The target is chorismate mutase from an unclassified cyanobacterium, an enzyme of aromatic amino acid synthesis; the chain shown may be one domain of it. The binder is a nanobody of 116 residues. Structures and outcomes alike are computed here; no assay has tested any of them. Residues are numbered sequentially along each chain, not by an antibody scheme.

Target sequence: MSPPYIAPLRAVRGAITLDTDSPKAMAEAVGELVGSLMRQNHIDAADIVSAFFTVTADITQANPATAIRLVRPDWQHVPMLCSQEPQIQGGLELCVRVLLQWYERMDHQVPSPTPLQGAVPVYLKGASRLRPDLT

Starting nanobody: QVQLVESGGGLVRTGGSLRLSCAASGSISDDDRIKWYRQAPGLQREWIATIFTNGFIKYASSVEGRFTGSRENEETVYLYLNNLEPEDTAVYYCEVLVPLIRLAYWGQGTQVTVSS

The site combines the target's N-terminal segment (Met1 to Pro8), the stretch Asp44 to Ile48, the loop around Asp74 and His77, and a strand and loop containing Tyr103 and Arg105. It mixes greasy surface, acidic and basic side chains, and exposed backbone. In the starting pose, CDR3 runs along the N-terminal segment, with a backbone-to-backbone hydrogen bond at target Tyr5 and another at Ala7. CDR1 faces Asp44 to Ile48, and CDR2 reaches Ala45, Ala46, Asp74 and His77. The starting design is the first baseline.

## Round 1: positions 35 and 104

The substitutions are Lys35→Met + Ala104→Val, in CDR1 and CDR3. Predicted binding is much weaker, and the baseline stays. In the baseline, Lys35 forms salt bridges with target Asp44 and Asp47 but also sits near the like-charged Arg105, while Ala104 pairs with Tyr5 through backbone and packs against it. The variant has no reliable modelled pose, so its new contacts can't be read. Met gives up the salt bridges, but the contacts don't show whether that is the cause.

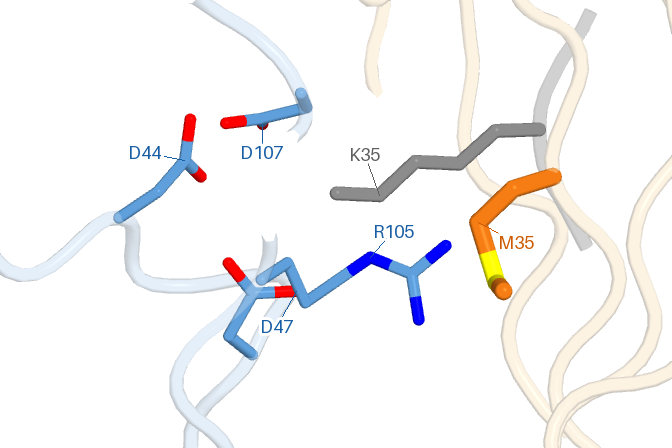
Lys35→Met near target Asp44, Asp47 and Arg105, with the old side chain in gray, the new one in orange and the target in blue. Each close-up shows one of several predicted models, with close polar atoms joined by dashes; the discussion ignores those that don't recur across predictions.

## Round 2: positions 97 and 103

Two CDR3 leucines are shortened: Leu97→Val + Leu103→Val. The variant is expected to be a much weaker binder, so the baseline is unchanged. Leu97 packs against target Ala7, Tyr103 and Arg105, and Leu103 against Ile6. No trustworthy pose emerges for the valines. Both remain greasy but are smaller, so lost contact area is a plausible reason, though the pair can't be separated.

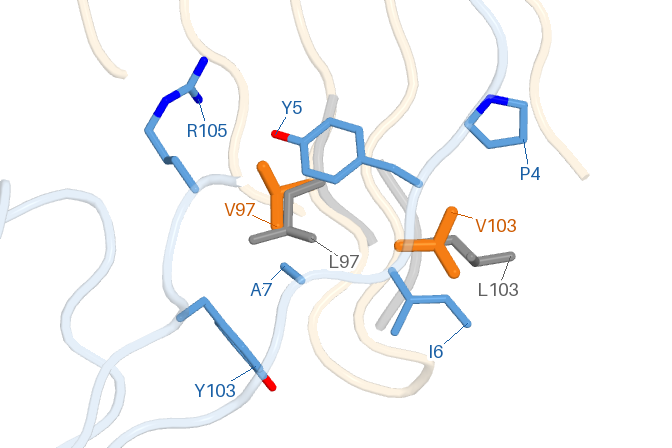
Leu97→Val and Leu103→Val beside target Ile6, Ala7, Tyr103 and Arg105.

## Round 3: positions 33 and 52

This round pairs Arg33→Gly in CDR1 with Phe52→Pro in CDR2. Predicted binding drops by a wide margin, and the baseline stands. Arg33's side chain hydrogen-bonds to the backbone of target Ala46 and Ile48 and packs on Tyr103; Phe52 packs on Ala45, Ala46, Asp74 and His77. The variant can't be placed with confidence. Gly has no side chain to replace those hydrogen bonds, which probably contributes in this baseline.

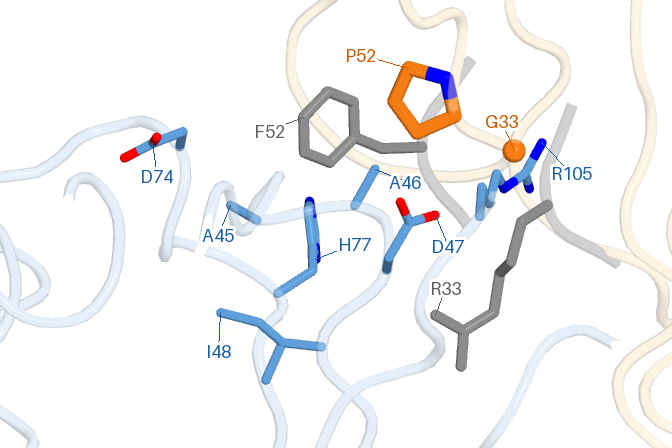
Arg33→Gly and Phe52→Pro near target Ala45, Ala46, Ile48, Asp74 and His77.

## Round 4: positions 95 and 105

Glu95→Phe + Tyr105→Arg are both in CDR3. The result is a much weaker predicted binder, and nothing carries forward. Glu95 forms a salt bridge with target Arg105 and a hydrogen bond to Tyr5; Tyr105 packs on Pro4. The model settles on no clear pose for the variant. Phe can't offer Arg105 a negative charge, a likely part of the loss, while the share due to Tyr105→Arg is unknown.

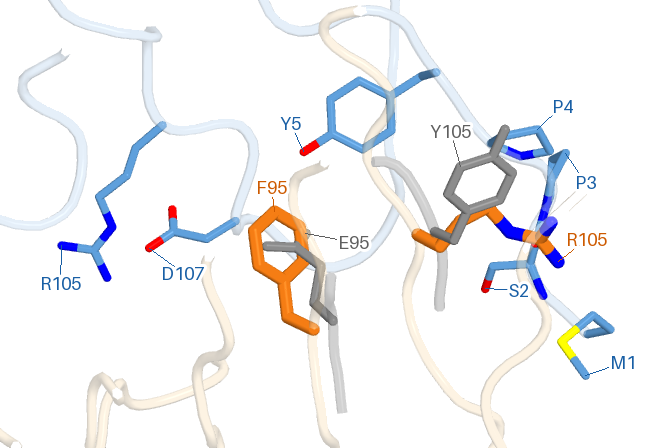
Glu95→Phe and Tyr105→Arg near target Pro4, Tyr5 and Arg105.

## Round 5: positions 33, 35, 95 and 97

Four substitutions come together: Arg33→Ser + Lys35→Leu in CDR1, and Glu95→Ala + Leu97→Gln in CDR3. Predicted binding is again far weaker; the baseline remains. These four residues hold much of the polar and greasy contact with target Asp44 to Ile48, Tyr103 and Arg105. With no dependable pose, the new contacts are unknown. Replacing Glu95 with Ala removes the charge that pairs with Arg105, one probable cost among several.

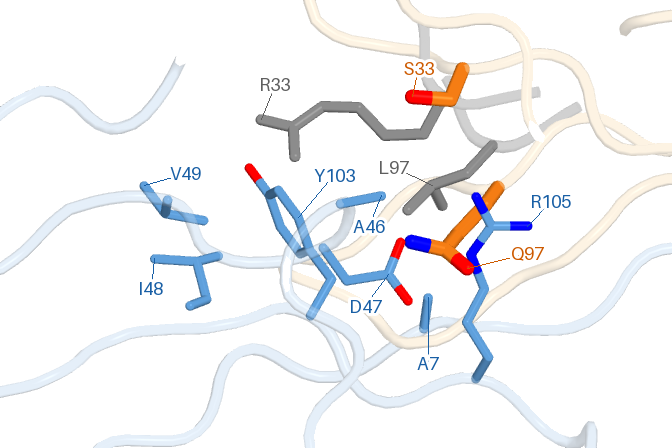
Arg33→Ser and Leu97→Gln, laid onto the earlier design's pose, near target Ala7, Ala46, Ile48 and Tyr103.

## Round 6: positions 54 and 99

The substitutions are Asn54→Tyr in CDR2 + Pro99→Arg in CDR3. Predicted binding is stronger, and both become part of the new baseline. Asn54 had only packed on target His77; Tyr54 packs on Gln76 and His77 and hydrogen-bonds to the backbone of Pro73. Pro99 had packed on Tyr103; Arg99 keeps that contact and hydrogen-bonds to the backbone of Ala46 and Ile48. Arg33 loses its own bonds to those two residues, so Arg99 seems to take over its role. The larger, more polar side chains may explain the gain, but their shares aren't separated.

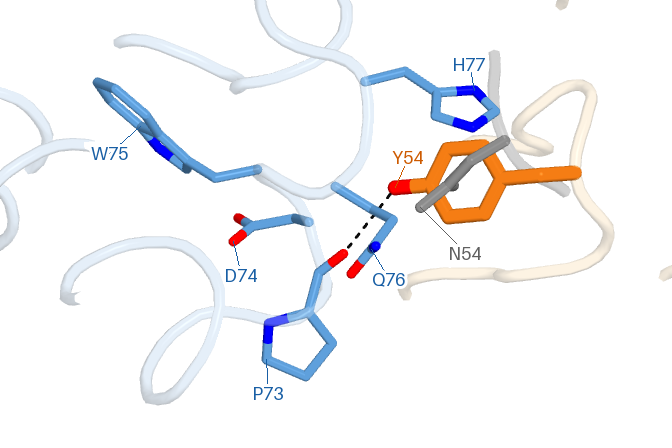
Asn54→Tyr near target Pro73, Gln76 and His77, with the old binder laid onto the new pose.

## Round 7: positions 95 and 97

CDR3 now receives Glu95→Met + Leu97→Arg. The variant is expected to bind much more weakly, leaving the baseline as it was. Glu95 bridges to target Arg105 and contacts Tyr5, while Leu97 packs on Ala7 and Tyr103. No convincing pose is found for the replacements. Together they remove a negative charge and add a positive one in a region containing Arg105, so poorer charge matching is a reasonable inference.

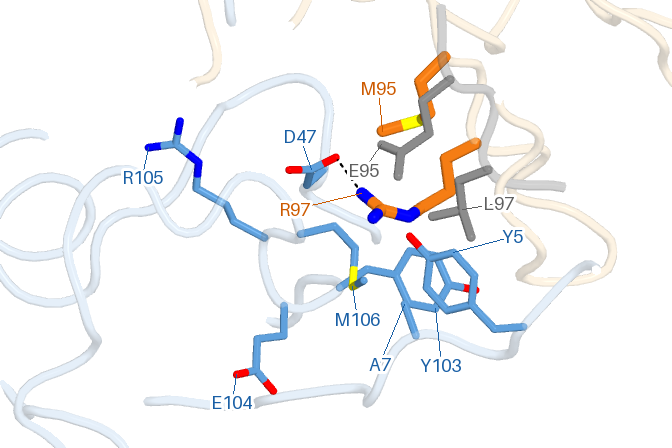
Glu95→Met and Leu97→Arg near target Tyr5, Ala7, Tyr103 and Arg105.

## Round 8: positions 52, 56, 95 and 99

The set is Phe52→Trp + Phe56→Ile in CDR2, with Glu95→Met + Arg99→Val in CDR3. Predicted binding falls sharply, and the baseline holds. Phe52 packs on target Ala46 and Asp74, Phe56 on Pro73 and Asp74, and Arg99 bonds to the backbone of Ala46 and Ile48. The variant's pose is too uncertain to interpret. Val99 has no polar side chain for those hydrogen bonds, which may matter, but four changes at once hide the individual effects.

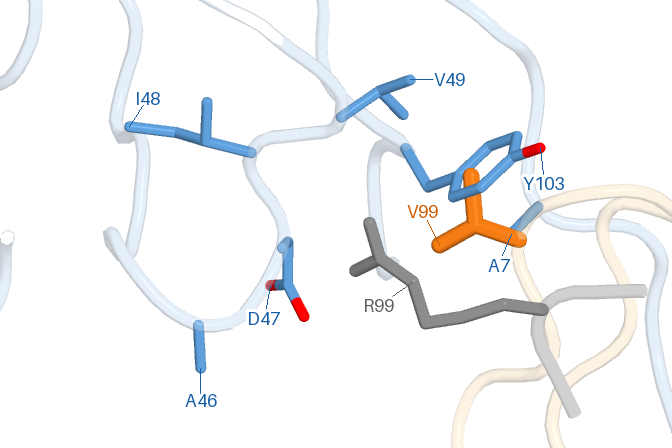
Arg99→Val, laid onto the earlier design's pose, near target Ala46, Ile48 and Tyr103.

## Round 9: positions 33 and 104

Arg33→Ala in CDR1 is combined with Ala104→Val in CDR3. Predicted binding is much stronger, and both substitutions enter the baseline. Arg33 had only packed on target Ala46, and Ala33 hardly reaches it. Val104 keeps the backbone pairing and packing with Tyr5 and adds packing on Arg105. Elsewhere, Thr50 now packs on Asp44, and Tyr54 gains a hydrogen bond to the backbone of Asp74. With Arg99 already serving Ala46 and Ile48, losing Arg33 may cost little; the pair's separate effects remain unknown.

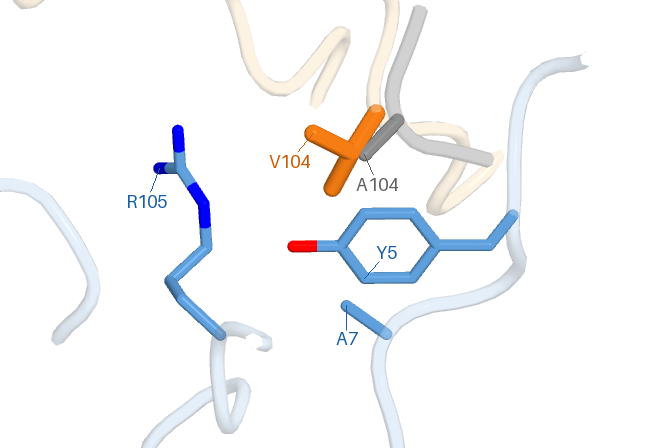
Ala104→Val near target Tyr5, Ala7 and Arg105.

## Round 10: positions 35, 56, 95 and 103

This round tries Lys35→Arg in CDR1, Phe56→Arg in CDR2, and Glu95→Tyr + Leu103→Arg in CDR3. It yields a far weaker predicted binder, and the baseline stays. Lys35 bridges target Asp44 and Asp47, Phe56 packs on Pro73 and Asp74, Glu95 bridges Arg105, and Leu103 packs on Ile6. The model gives no secure pose. Putting charge in place of Leu103 beside greasy Ile6 is one likely problem, not an isolated one.

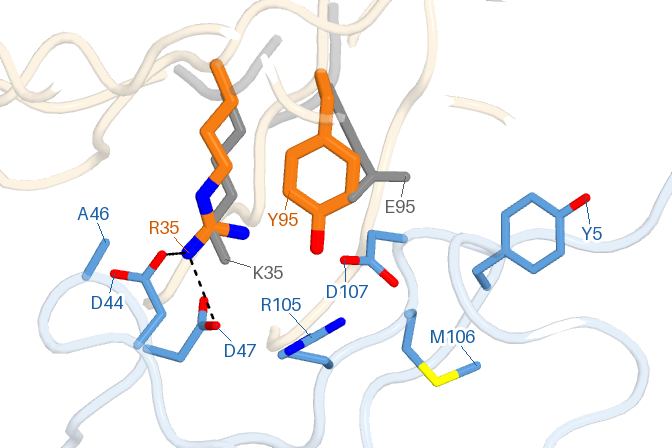
Lys35→Arg and Glu95→Tyr near target Asp44, Asp47 and Arg105.

## Round 11: positions 56, 97, 99 and 102

Phe56→Ile in CDR2 joins Leu97→Ile + Arg99→Ser + Arg102→Ser in CDR3. Predicted binding is much weaker, so none of the four is kept. Arg99 bonds to the backbone of target Ala46 and Ile48; Arg102's side chain does the same at Ala7 and also packs on Tyr103. The variant's position is unresolved. Two arginines become short serines, so lost reach to the target's backbone could explain part of the drop.

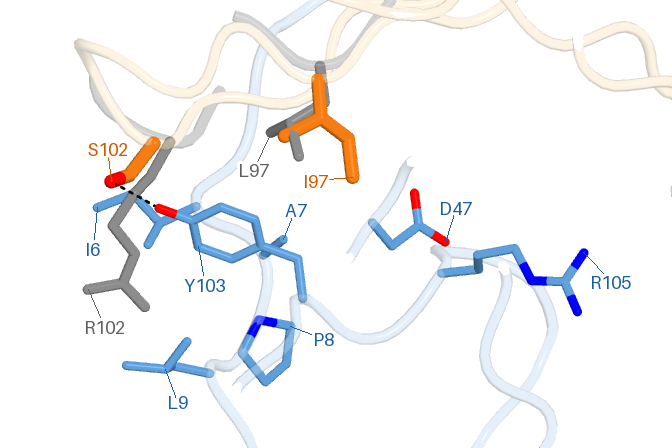
Leu97→Ile and Arg102→Ser near target Ile6, Ala7 and Tyr103.

## Round 12: positions 35, 56, 58 and 103

The substitutions are Lys35→Arg in CDR1, Phe56→Tyr + Lys58→Ile in CDR2, and Leu103→Tyr in CDR3. The variant is expected to be a much weaker binder, and the baseline is retained. This time the contacts can be read, and they have moved. Arg35 leaves target Asp44 and Asp47 for the backbone of Leu70 and for Pro73; Tyr56 packs on Glu32; Ile58 packs on Gly31, Val71 and Arg72. Tyr103 of the binder has no steady contact, where Leu103 had packed on Ile6. The bulkier Tyr may not fit there, but no single change can be blamed for the shift.

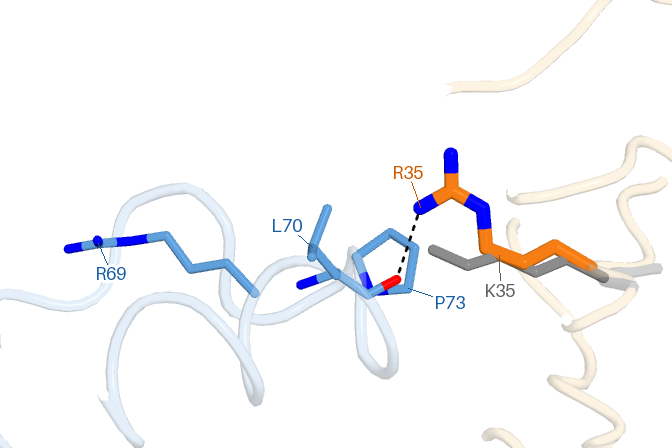
Lys35→Arg near target Arg69, Leu70 and Pro73, with the old binder laid onto the new pose.

## Round 13: positions 99 and 102

Two CDR3 arginines change: Arg99→Lys + Arg102→Glu. Predicted binding weakens greatly, and the baseline is unaltered. Lys99 keeps the hydrogen bond to target Ala46's backbone but loses the one to Ile48. Glu102 hydrogen-bonds to and packs on Tyr103, yet both hydrogen bonds that Arg102 made with Ala7 disappear. Losing these backbone anchors probably outweighs the new bond, though the two substitutions aren't separated.

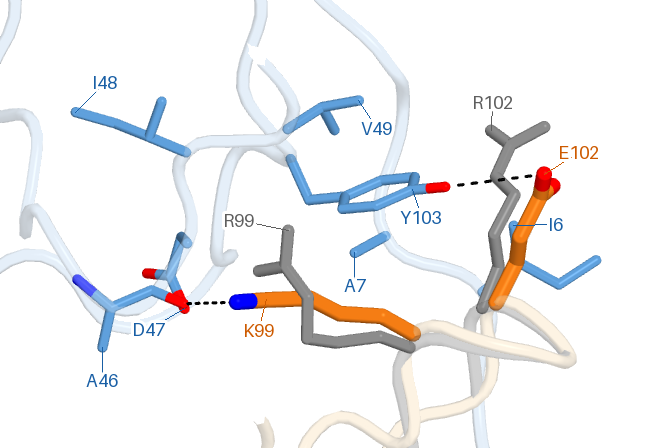
Arg99→Lys and Arg102→Glu near target Ala7, Ala46, Ile48 and Tyr103.

## Round 14: positions 97 and 102

Leu97→Ile + Arg102→Ser, both in CDR3, return without the other two changes of round 11. Predicted binding is weaker, though the loss is smaller than in that round; the baseline stays. Ile97 still packs on target Tyr103. Ser102 keeps the backbone pairing with Ala7 and the packing on Tyr103 but loses its side-chain bond to Ala7, and Arg99 loses its bond to Ala46. Ser's shorter side chain may account for some of this. The comparison suggests that Phe56→Ile, Arg99→Ser or both add a further cost.

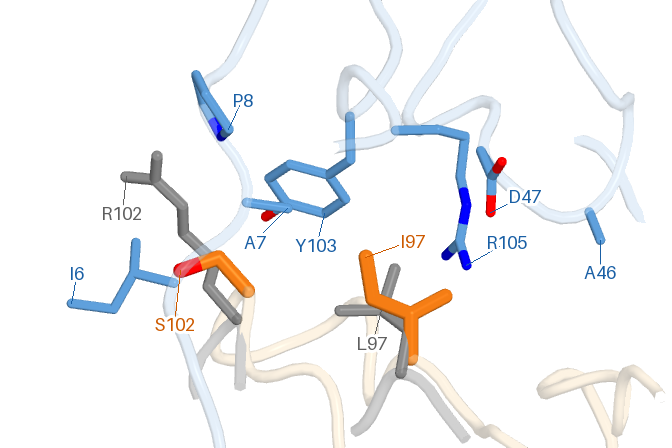
Leu97→Ile and Arg102→Ser near target Ala7, Ala46 and Tyr103.

## Round 15: positions 52 and 97

Phe52→Ile in CDR2 is tried with Leu97→Tyr in CDR3. The prediction is for much weaker binding, and the baseline stands. Phe52 packs on target Ala45, Ala46 and Asp74, and Leu97 on Tyr103. Neither replacement can be located reliably. Tyr is larger than Leu and may crowd the spot beside Tyr103, but the contacts don't confirm it.

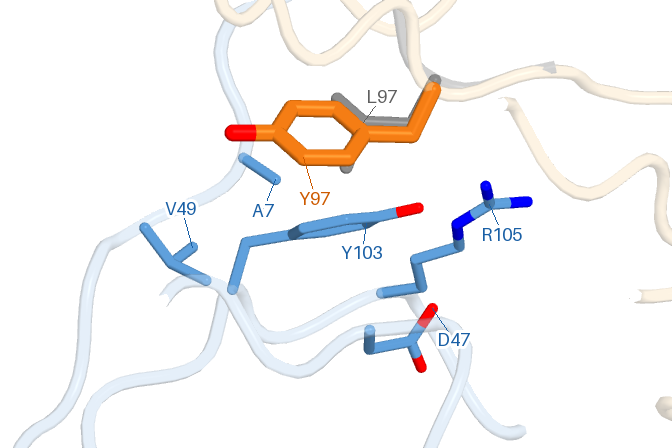
Leu97→Tyr near target Ala7, Val49 and Tyr103.

## Round 16: positions 54 and 104

Tyr54→Asn in CDR2 is paired with Val104→Ser in CDR3. The variant is a much weaker predicted binder, so the baseline keeps Tyr54 and Val104. Asn54 only grazes target Pro73 and Gln76. Ser104 retains its backbone pairing with Tyr5 and gains a hydrogen bond to Arg105, but Lys35 stops packing on Asp44 and Arg105, and Trp106 leaves Ser2. Swapping greasy Val for polar Ser may weaken packing here; the contribution of Asn54 is unclear.

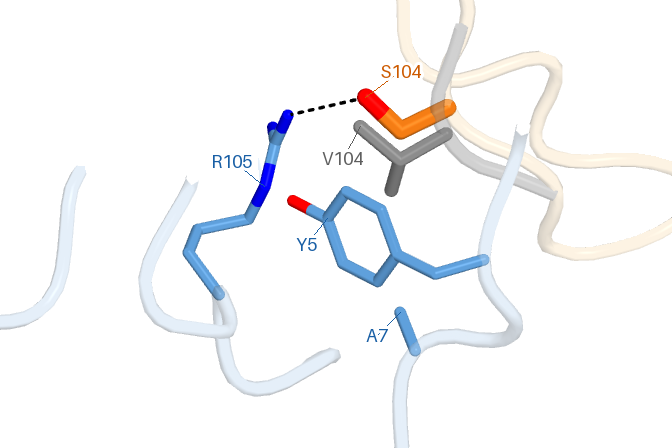
Val104→Ser near target Tyr5, Ala7 and Arg105.

## Round 17: positions 35, 52, 53 and 54

Lys35→Met in CDR1 joins Phe52→Gln + Thr53→Ser + Tyr54→Asn in CDR2. Predicted binding is stronger, and all four enter the baseline. Met35 gives up the salt bridges to target Asp44 and Asp47 but still packs on Asp44 and Arg105. Gln52 trades packing on Ala45 and Ala46 for a hydrogen bond to Asp74's backbone. Asn54 now hydrogen-bonds to His77, while position 53 has no steady contact before or after. Removing Lys35's positive charge from beside Arg105 may help, but the gain belongs to the set.

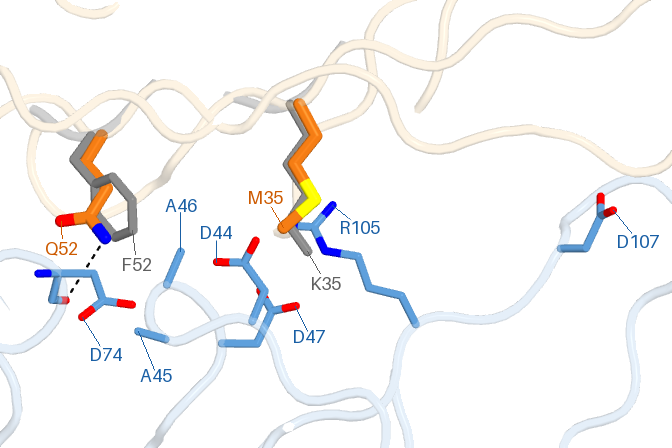
Lys35→Met and Phe52→Gln near target Asp44, Ala46, Asp74 and Arg105.

## Round 18: positions 35, 54, 95 and 96

The four substitutions are Met35→Ala in CDR1, Asn54→Thr in CDR2, and Glu95→Asp + Val96→Ile in CDR3. Predicted binding is weaker, and the baseline is kept. Ala35 loses its packing on target Asp44 and scarcely reaches Arg105; Thr54 loses the hydrogen bond to His77. Asp95 preserves the salt bridge with Arg105, and Ile96 changes little. In the framework, Gln39 and Arg45 lose bonds to Gln109 and Met106. Ala's smaller size is a likely contributor.

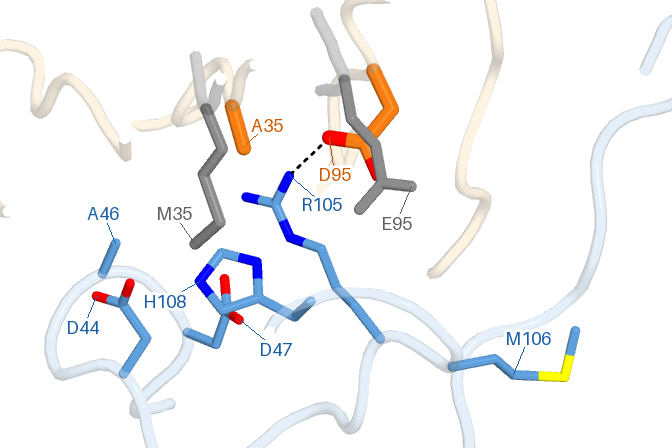
Met35→Ala and Glu95→Asp near target Asp44, Arg105 and Met106.

## The final design

The baseline from round 17 is the best design overall, with much stronger predicted binding than the start. It carries Arg33→Ala, Lys35→Met, Phe52→Gln, Thr53→Ser, Pro99→Arg and Ala104→Val; position 54 is Asn again.

Final nanobody: QVQLVESGGGLVRTGGSLRLSCAASGSISDDDAIMWYRQAPGLQREWIATIQSNGFIKYASSVEGRFTGSRENEETVYLYLNNLEPEDTAVYYCEVLVRLIRLVYWGQGTQVTVSS

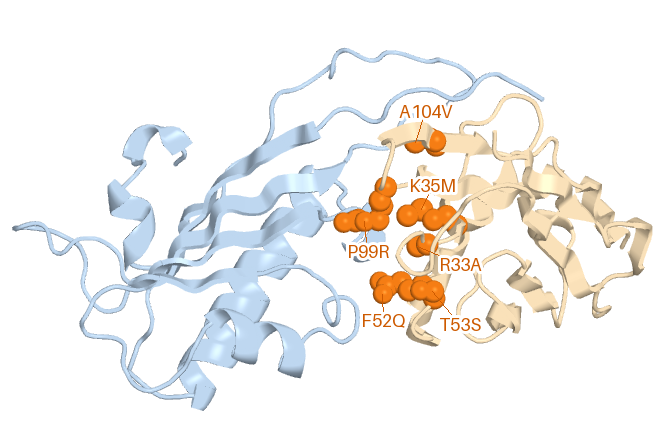
The whole final complex, with the target in pale blue, the binder in pale orange and the side chains that differ from the start as orange spheres.

## What this target wants from a binder

The predictions favor a CDR3 that lies along the target's N-terminal segment. Position 95 appears to need a negative charge facing Arg105: Phe, Ala, Met and Tyr all appear in much weaker variants, and Asp, which keeps the salt bridge, in a weaker one. Positions 97 and 103 favor Leu, against Ala7 and Tyr103 and against Pro4 and Ile6; no replacement tried at either is in an improved design. All these changes came with others, so the evidence is consistent rather than isolated.

Arginine is favored at 99, for the backbone of Ala46 and Ile48, and at 102, for Ala7. Shorter or oppositely charged side chains there accompany losses. Val suits 104 in the final setting, although it also appeared in the failed first round.

Elsewhere, context matters more. A small residue at 33 is favored once Arg99 is present, whereas Gly and Ser failed before it. Met at 35 fails in round 1 but belongs to the improved set in round 17, so it seems to depend on its surroundings. In CDR2, Phe56 against Pro73 and Asp74 is worth keeping, and a polar residue at 52 looks better than the Pro, Trp or Ile tried. Both Tyr and Asn at 54 occur in improved designs, so that position is less settled.

The main things to avoid are losing the negative charge opposite Arg105, placing charge or excess bulk at the leucine positions, and cutting short the arginines that hold the target's backbone.